# Designing a minibinder against a GntR-type helix-turn-helix protein

The target was an HTH gntR-type domain-containing protein from Bacillota, possibly just one domain of it.

Target sequence: MEIIIQHSSMTPIYEQLVQQVKRAIIQGSLKENDPLPSVRSLAKDLKISALTVKKAYDTLDQEGMIATVHGKGSFVLAINPVQKREEQLKVVQSELEATVNKARIAGISDEDIKELLTIVMEES

Starting minibinder: SDEELREMVRRRFGRDPSDSEFAALRRFARWLNANPELAADDDVVERYLRENFSDDDYRLSREFWDLL

This is the structural model for those sequences.
């Protein structure tokens, strides 16, 4: 699992970590029952506070993506097809939001953004 | 933040901390946040806890750290 933290981003670090772990789980590079790095090990590798990593792991646990077994660590949970579909849609929505924002900053009109999306969908 | 720390403690210990317990853990959390590179070395963390905390606060903070 490769995680890249952008300290200059407006997105909080724990949220960056949550989203990257979710993406790995949804895309299958982290599989059911795979262990996550320990909080302390990951904090060391990323040079961020262990409390930040723990917040991210707690968030993932609360969302049903991982489970923590005291003394054993944190592990990826099985996700049912409905939950998997919902998480996939959230990931796609987030990427669309980022792309739309880039387009607006570049001065591309909303109408032209819609036309570009139509073209992209037709070329698939 | 203090609310985030209280929630983290509640999840780890299964109860809210007392005011005295929270004050100790808050000092530790502030040090962890200010010193991520130093906190990566468990010997440094152990030395910090032993030098800056009473026996009770040391035991509490050590347990919190080990459960992360």
């Amino acid at each position: 699992m490769e995680i890249i933290i952008q300290h200059s981003s407006m997105t909080p670090i724990y949220e960056q970590l949550v989203q990257q772990v979710k993406r790995a789980i949804i895309q299958g590079s982290l599989k059911e029952n795979d262990p996550l790095p320990s909080v302390r090990s990951l904090a060391k590798d990323l040079k961020i506070s262990a409390l930040t990593v723990k917040k991210a792991y707690d968030t993932l646990d609360q969302e049903g993506m991982i489970a923590t077994v005291h003394g054993k660590g944190s592990f990826v949970l099985a996700i049912n097809p409905v939950q998997k579909r919902e998480e996939q849609l959230k990931v796609v929505q987030s990427e669309l939001e980022a792309t739309v924002n880039k387009a607006r900053i570049a001065g591309i009109s909303d109408e032209d953004i819609k036309e570009l999306l139509t073209i992209v969908m037709e070329e698939s | 933040s203090d609310e985030e720390l209280r929630e983290m403690v509640r999840r780890r210990f299964g109860r809210d901390p007392s005011d005295s317990e929270f004050a100790a853990l808050r000092r530790f959390a502030r040090w962890l946040n200010a010193n991520p590179e130093l906190a990566a070395d468990d010997d440094v963390v152990e030395r910090y806890l032993r030098e800056n905390f009473s026996d009770d606060d040391y035991r509490l903070s050590r347990e919190f750290w080990d459960l992360l």

All structures and binding changes described here were computed, and none was measured in the lab.

## Trial 1: M8->I + D42->K

I'd call M8->I + D42->K a loser for predicted binding to the target. In the starting design, M8 in the binder's first helix lay against the target's L51, K54 and K55, while D42 in the fourth helix formed a salt bridge with the target's R40.

The variant could not be placed reliably, so its contacts were unknown. Lysine would have turned an attraction to R40 into a repulsion, and isoleucine has less reach than methionine. Either could have caused the loss, and the starting design remained the parent, the best design so far.

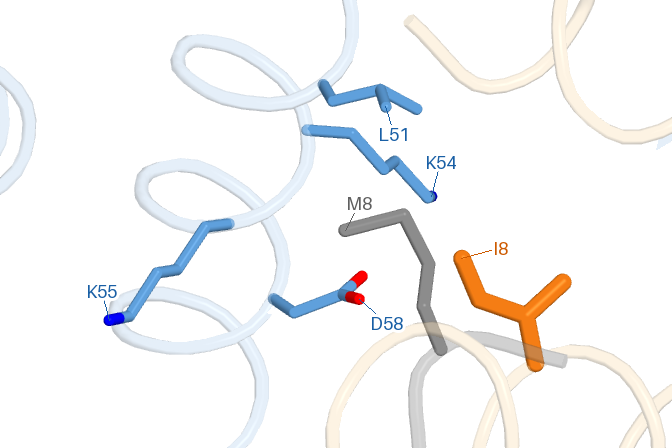
M8->I near the target's L51, K54, K55 and D58, with the variant laid onto the earlier pose, the old side chain in gray, the new one in orange and target residues in blue. In every panel, a dashed line is a polar contact in that particular model; the text goes by what most predictions agree on, which may be fewer bonds.

## Trial 2: S1->G + P17->M

Here's what S1->G + P17->M did to this binder: it raised the predicted affinity. Both positions lay in binder loops, and neither kept up a contact with the target before or after.

The contacts therefore did not explain the gain. Introducing glycine and removing proline both give a backbone more freedom, so an indirect effect on the fold was possible. This variant became the parent.

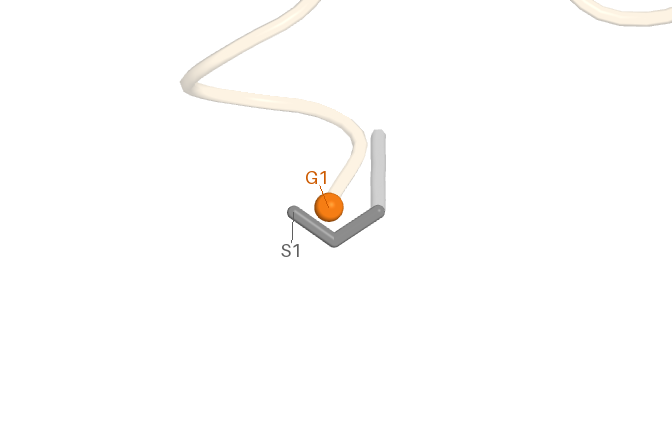
S1->G, with no target residue near enough to be drawn.

## Trial 3: E4->D + A29->W + L32->N

Once the binder acquired E4->D + A29->W + L32->N, the complex was predicted to be far less stable. The binder's E4, in helix 1, had formed a salt bridge with the target's K55. In helix 2, L32 had rested against the target's L51, which A29 only grazed.

No trustworthy binding mode emerged. Asparagine put a polar amide where leucine had met leucine, tryptophan may have crowded the same patch, and the shorter aspartate may have fallen short of K55. These effects could not be separated, and the parent was kept.

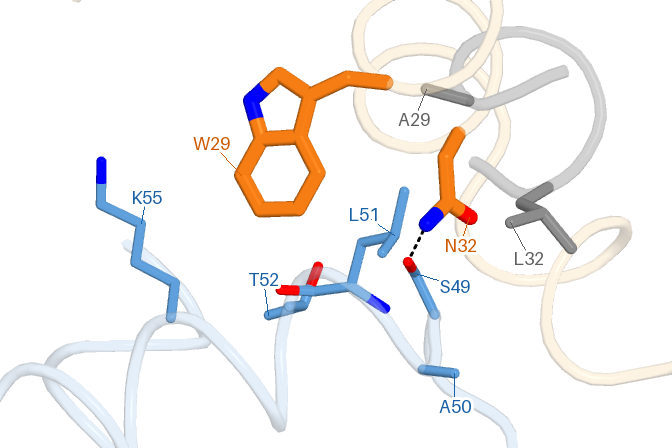
L32->N and A29->W beside the target's S49, A50, L51, T52 and K55.

## Trial 4: R12->S + E37->D + W65->F

R12->S + E37->D + W65->F seemed to enhance the predicted affinity greatly. The binder's R12, in helix 1, had pressed against the target's K54, bringing positive charges together, whereas serine only brushed that lysine. In helix 3, shortening E37 to aspartate loosened its contact with the target's K47. In helix 5, phenylalanine kept W65's contact with the target's R40 but no longer reached A50.

Elsewhere, the binder's R11 gained contact with the target's Q62, L67 met the target's H70, and L68 formed a backbone hydrogen bond with the target's V39. Relief of the repulsion at K54 was a plausible cause of the gain, although R12->S was not tested alone. All three substitutions passed into the new parent.

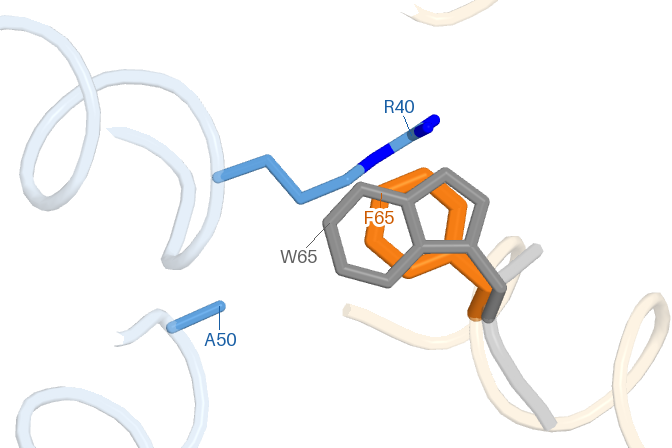
W65->F beside the target's R40 and A50.

## Trial 5: N33->F + P36->L + L67->S

I'd call N33->F + P36->L + L67->S a heavy loser for predicted binding. The binder's N33, in helix 2, had hydrogen-bonded to the target's S49. P36 in helix 3 had sat against the target's I48, and L67 in helix 5 against its H70.

The position of this variant on the target was uncertain. Phenylalanine could not supply asparagine's hydrogen bond, leucine lacked proline's rigid ring, and serine offered little surface to H70. Any of these might have mattered, and the parent stayed.

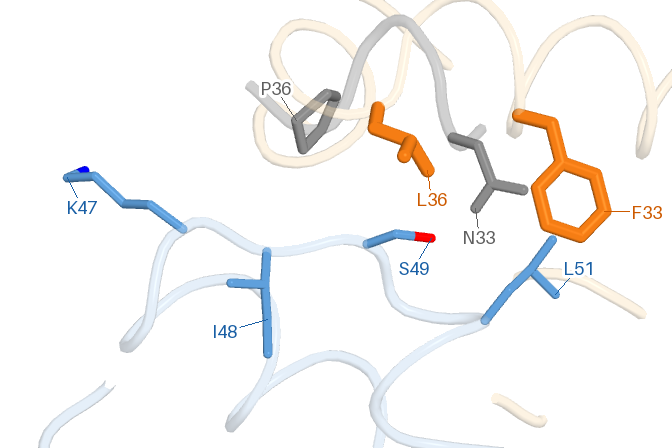
P36->L and N33->F near the target's K47, I48, S49 and L51.

## Trial 6: M8->I + P36->K

Here's what M8->I + P36->K did: it lowered the predicted affinity. Isoleucine at binder position 8 held on to the target's K54 but lost L51 and K55. Lysine at position 36 still lay against the target's I48, and the binder's E4 and R11 gained contact with the target's K55 and D58, respectively.

M8->I had also been part of the loss in trial 1. This suggested that the long, flexible methionine spanned the site better than a branched side chain, though each test included another substitution. Neither change was kept.

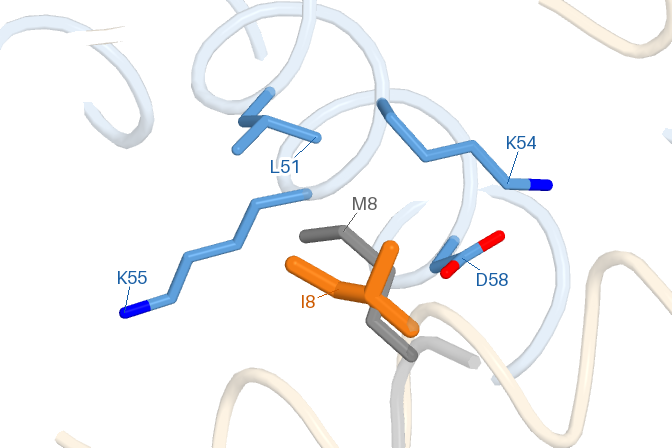
M8->I beside the target's L51, K54, K55 and D58.

## Trial 7: R11->I + A29->E + L68->T

With R11->I + A29->E + L68->T, the complex was expected to be much less stable. The binder's R11, in helix 1, had formed salt bridges with the target's D58 and D61 and touched Q62. Isoleucine retained only a faint contact with Q62. L68, the binder's last residue, had made backbone hydrogen bonds with the target's V39 and R40 and nestled against V39, R40 and K54. Threonine lay by the target's G71 instead.

The whole binder shifted. Its new E29 and its L5 met the target's L51, while L32 moved from L51 to R40 and A50. The binder's N33 lost the target's S49, and P36 lost I48. Weakening separate anchors at once probably allowed the slide, and the parent was retained.

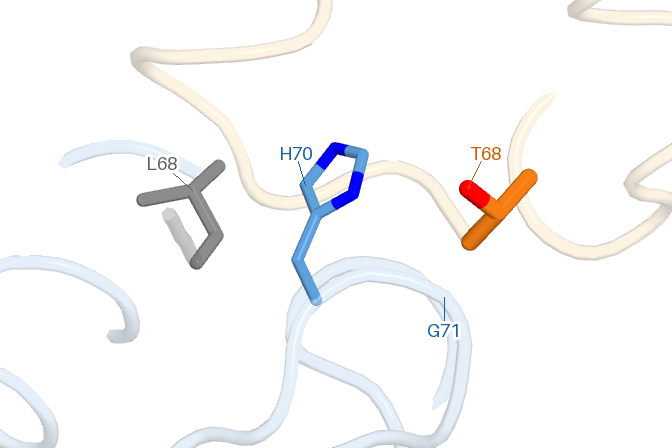
L68->T near the target's H70 and G71, with the old binder laid onto the new pose.

## Trial 8: M8->W + R11->N

M8->W + R11->N seemed to diminish the predicted affinity sharply. Both sites were in the binder's first helix, where M8 had covered the target's L51, K54 and K55, and R11 had paired with its D58 and D61.

No dependable arrangement was found for the complex. A rigid tryptophan ring may not have fitted where methionine did, and asparagine removed the charge facing the aspartates. This trial alone could not assign the blame, and the parent was unchanged.

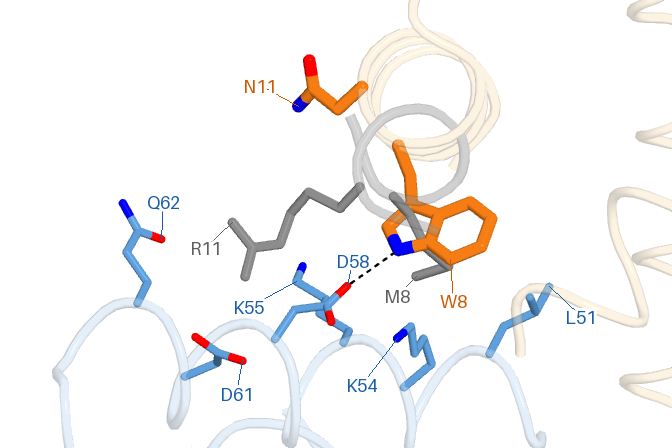
M8->W and R11->N near the target's L51, K54, K55, D58, D61 and Q62.

## Trial 9: R11->I + L68->K

I'd call R11->I + L68->K a clear loser, with far weaker predicted binding. As in trial 7, the binder gave up the arginine facing the target's D58 and D61 along with its terminal leucine.

This time it could not be positioned with confidence. Isoleucine had no polar group to offer the aspartates, and lysine would have brought positive charge toward the target's R40 and K54. Both were plausible liabilities, and neither was carried forward.

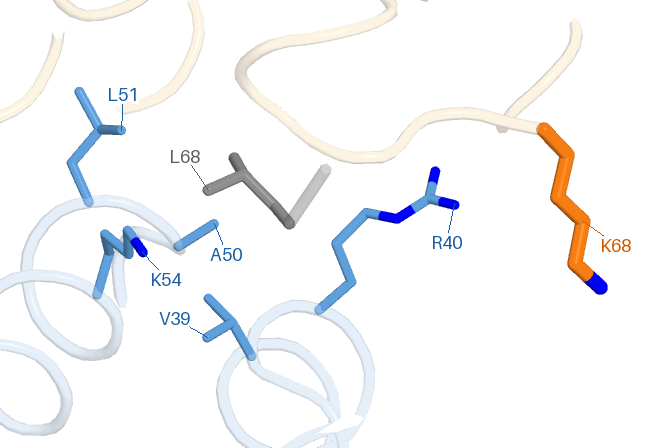
L68->K near the target's V39, R40, A50, L51 and K54, with the variant laid onto the earlier pose.

## Trial 10: P36->I + L68->E

Here's what P36->I + L68->E did: it cut the predicted affinity steeply. The binder's P36 had touched the target's I48, and L68 had sat among the target's V39, R40 and K54. The variant's placement was too uncertain to read contacts from.

Glutamate might have been expected to suit those basic neighbors. Yet threonine, lysine and glutamate at position 68 had all appeared in large losses. The likely inference was that this site needed nonpolar surface, although P36->I could also have contributed. The parent stood.

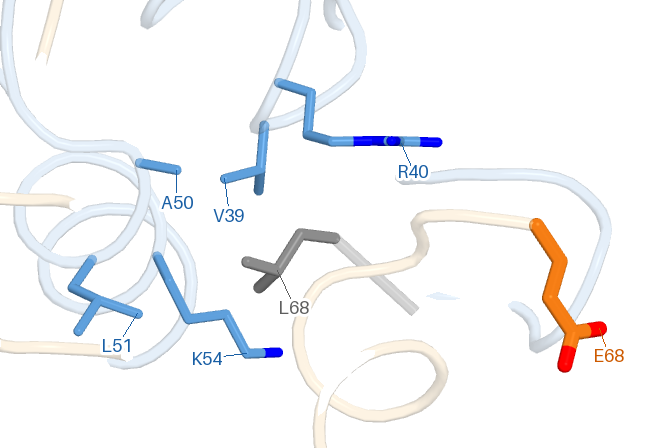
L68->E near the target's V39, R40, A50, L51 and K54, with the variant laid onto the earlier pose.

## Trial 11: F65->E + L67->M

Given F65->E + L67->M, the modelled complex became far less stable. Glutamate at binder position 65 stayed against the target's R40 and added a salt bridge to it, while methionine at 67 preserved the contact with the target's H70. The binder's S12 gained a hydrogen bond to the target's K54, and its R62 no longer sat near the like charge of R40.

However, the binder's P36 lost the target's I48, and L68 lost its packing with R40. An aromatic ring against arginine may have supported the interface better than the new ion pair did. The parent was kept.

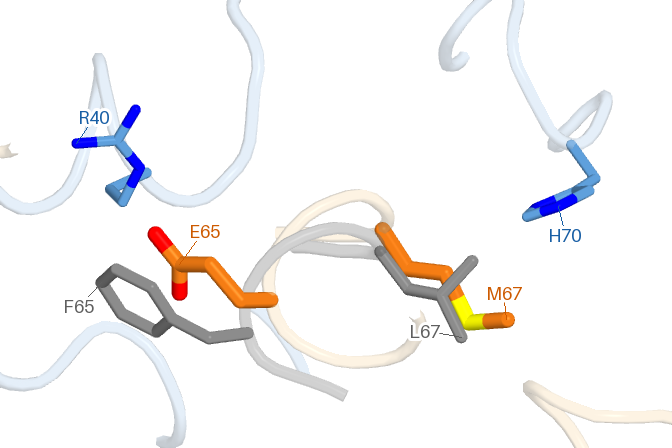
F65->E and L67->M beside the target's R40 and H70.

## Trial 12: D42->L + F65->Y

D42->L + F65->Y seemed to reduce the predicted affinity greatly. The binder's D42 had formed a salt bridge with the target's R40, whereas leucine made no lasting target contact. Tyrosine at 65 lay against R40 as phenylalanine had.

The binder's R62 was again clear of R40, without rescuing the design. The missing salt bridge was the most visible explanation, but tyrosine's hydroxyl could not be ruled out. Neither substitution was adopted.

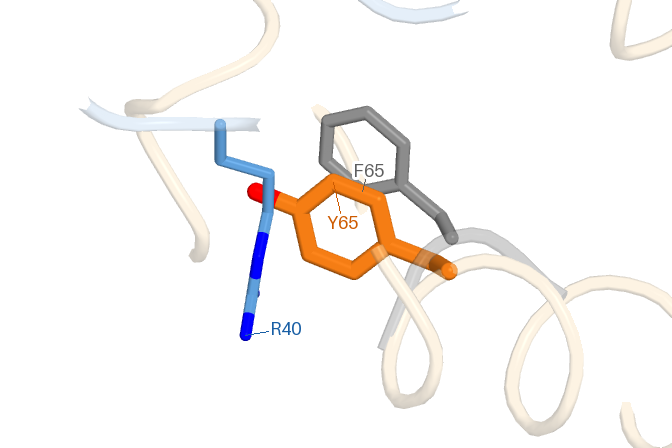
F65->Y beside the target's R40.

## Trial 13: A39->D + E63->R + F65->Y

I'd call A39->D + E63->R + F65->Y a loser by a wide margin for predicted binding. Binder positions 39, in helix 3, and 63, in helix 5, had no consistent target contact before or after. Tyrosine at 65 again met the target's R40.

The binder's L68 gained contact with the target's L51 but lost its packing with R40 and its backbone hydrogen bonds to V39 and R40. Tyrosine had now featured in two large losses, which cast suspicion on it, though the charge changes might also have disturbed the binder's tail. The parent remained.

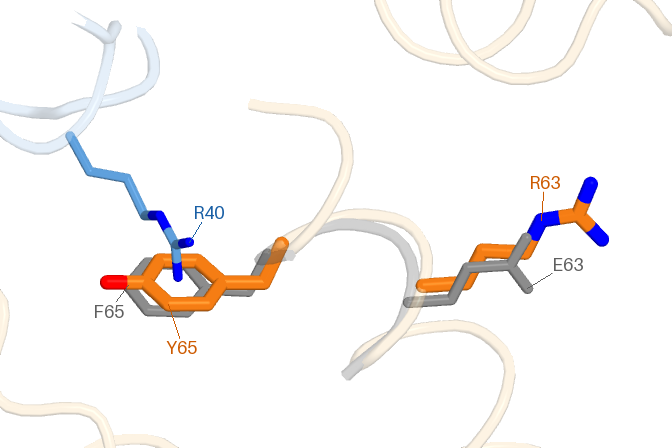
F65->Y and E63->R, with the target's R40.

## Trial 14: V9->L + F65->W

Here's what V9->L + F65->W did: it raised the predicted affinity. Position 9, in the binder's first helix, stayed out of the interface. Tryptophan at 65 kept the contact with the target's R40, regained A50 and added a hydrogen bond to R40 involving the backbone.

The larger ring probably filled this site better, although leucine at 9 may have helped indirectly. Because this restored the original W65, it also hinted that the gain in trial 4 had come from the other substitutions. This variant became the parent.

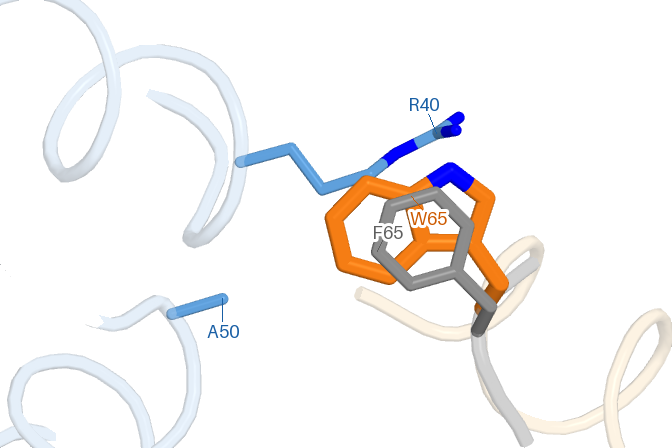
F65->W beside the target's R40 and A50.

## Trial 15: S12->E + L68->F

When the binder acquired S12->E + L68->F, the complex was predicted to be less stable. In the parent, S12 hydrogen-bonded to the target's K54. Glutamate made a salt bridge there but also approached the target's negative D58. Phenylalanine at 68 kept leucine's contacts and backbone hydrogen bonds while extending to the target's A50 and L51, and the binder's D66 gained a salt bridge with the target's R40.

Meanwhile, the binder's M8 lost the target's L51 and K55, and R11 lost its salt bridge with D61. The larger side chains may have nudged helix 1 out of place. With opposite target charges so close together, position 12 appeared better suited to a small neutral residue. The parent was retained.

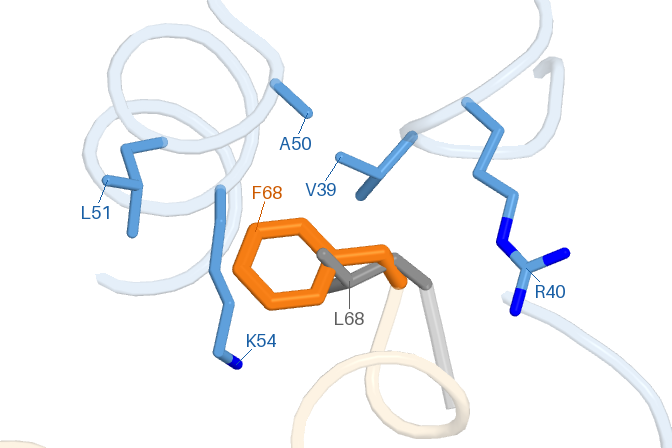
L68->F among the target's V39, R40, A50, L51 and K54.

## Trial 16: R11->N + L67->V

R11->N + L67->V seemed to leave the predicted affinity about intact. Asparagine at binder position 11 gave up arginine's salt bridges and its contact with the target's Q62, but lay against the target's D58 and hydrogen-bonded to it. Valine at 67 still touched the target's H70.

A neutral hydrogen-bonding group could apparently stand in for the charge at position 11. This made M8->W the likelier culprit in trial 8, although the parents differed. With no clear gain, the parent stayed.

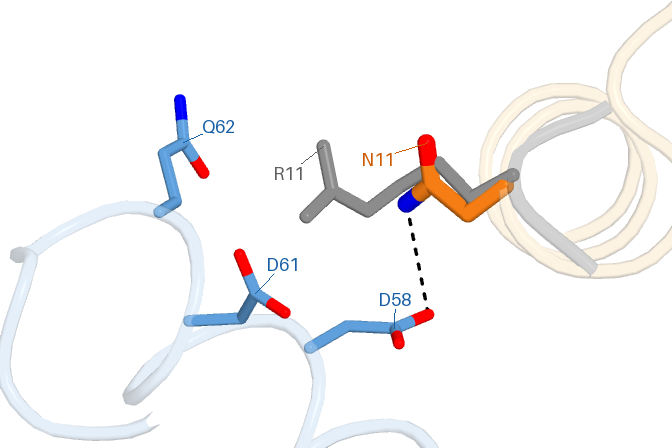
R11->N near the target's D58, D61 and Q62.

## Trial 17: L32->W + F64->H + W65->D

I'd call L32->W + F64->H + W65->D a severe loser for predicted binding. The binder's L32 and F64 had both rested against the target's L51, and W65 had covered its R40 and A50.

The variant had no reliable placement. Tryptophan may have overfilled the space by L51, histidine made that patch more polar, and aspartate removed the ring beside R40, echoing the glutamate of trial 11. None of these was kept.

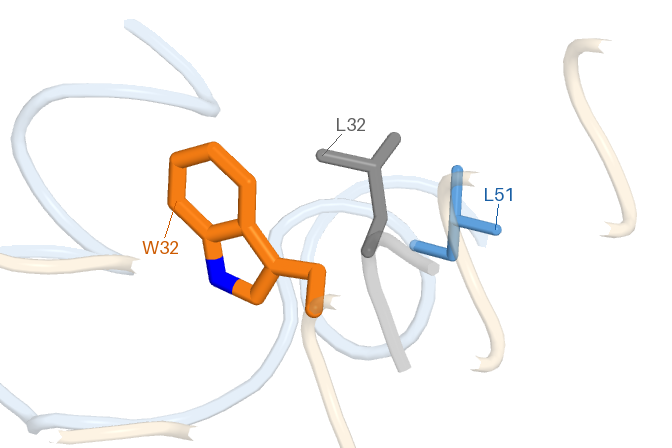
L32->W beside the target's L51, with the variant laid onto the earlier pose.

## What this target wants from a binder

The best design came from trial 14 and carried S1->G + V9->L + R12->S + P17->M + E37->D relative to the start. Its interface was modelled with confidence, and its predicted binding was far better than the starting design's.

Final minibinder: GDEELREMLRRSFGRDMSDSEFAALRRFARWLNANPDLAADDDVVERYLRENFSDDDYRLSREFWDLL

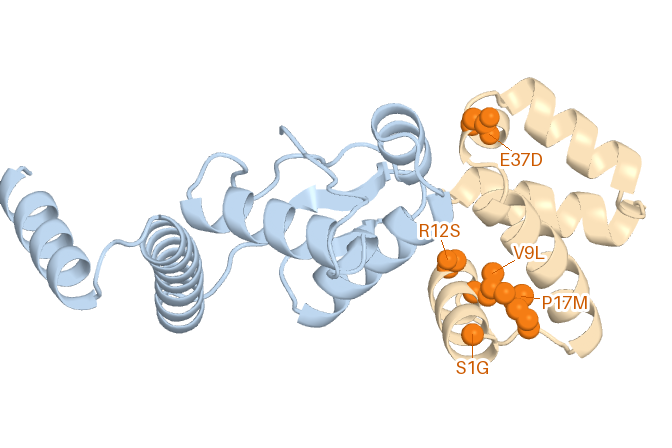
The final complex, with the target in pale blue, the binder in pale orange and side chains that differ from the start as orange spheres.

Since substitutions were always tested in groups, preferences at single positions remained inferences. The predictions favored nonpolar cover for the target's L51, supplied by the binder's M8, L32 and F64. At the target's R40 they favored tryptophan at binder position 65 and aspartate at 42. They also favored a terminal leucine whose backbone hydrogen-bonded to the target's V39 and R40.

Along the binder's first helix, the predictions favored E4 opposite the target's K55, a small neutral serine at 12 beside K54, and arginine or asparagine at 11 facing D58. The binder's N33 and P36 held the target's S49 and I48, while leucine or valine at 67 served for H70.

The changes to avoid, judging by the predicted losses, were isoleucine or tryptophan at binder position 8, isoleucine at 11, a charge at 12, asparagine or tryptophan at 32, and loss of the acid at 42. The same went for an acid or tyrosine at 65 and a polar side chain at 68. A new salt bridge brought no predicted gain when established packing was lost alongside it.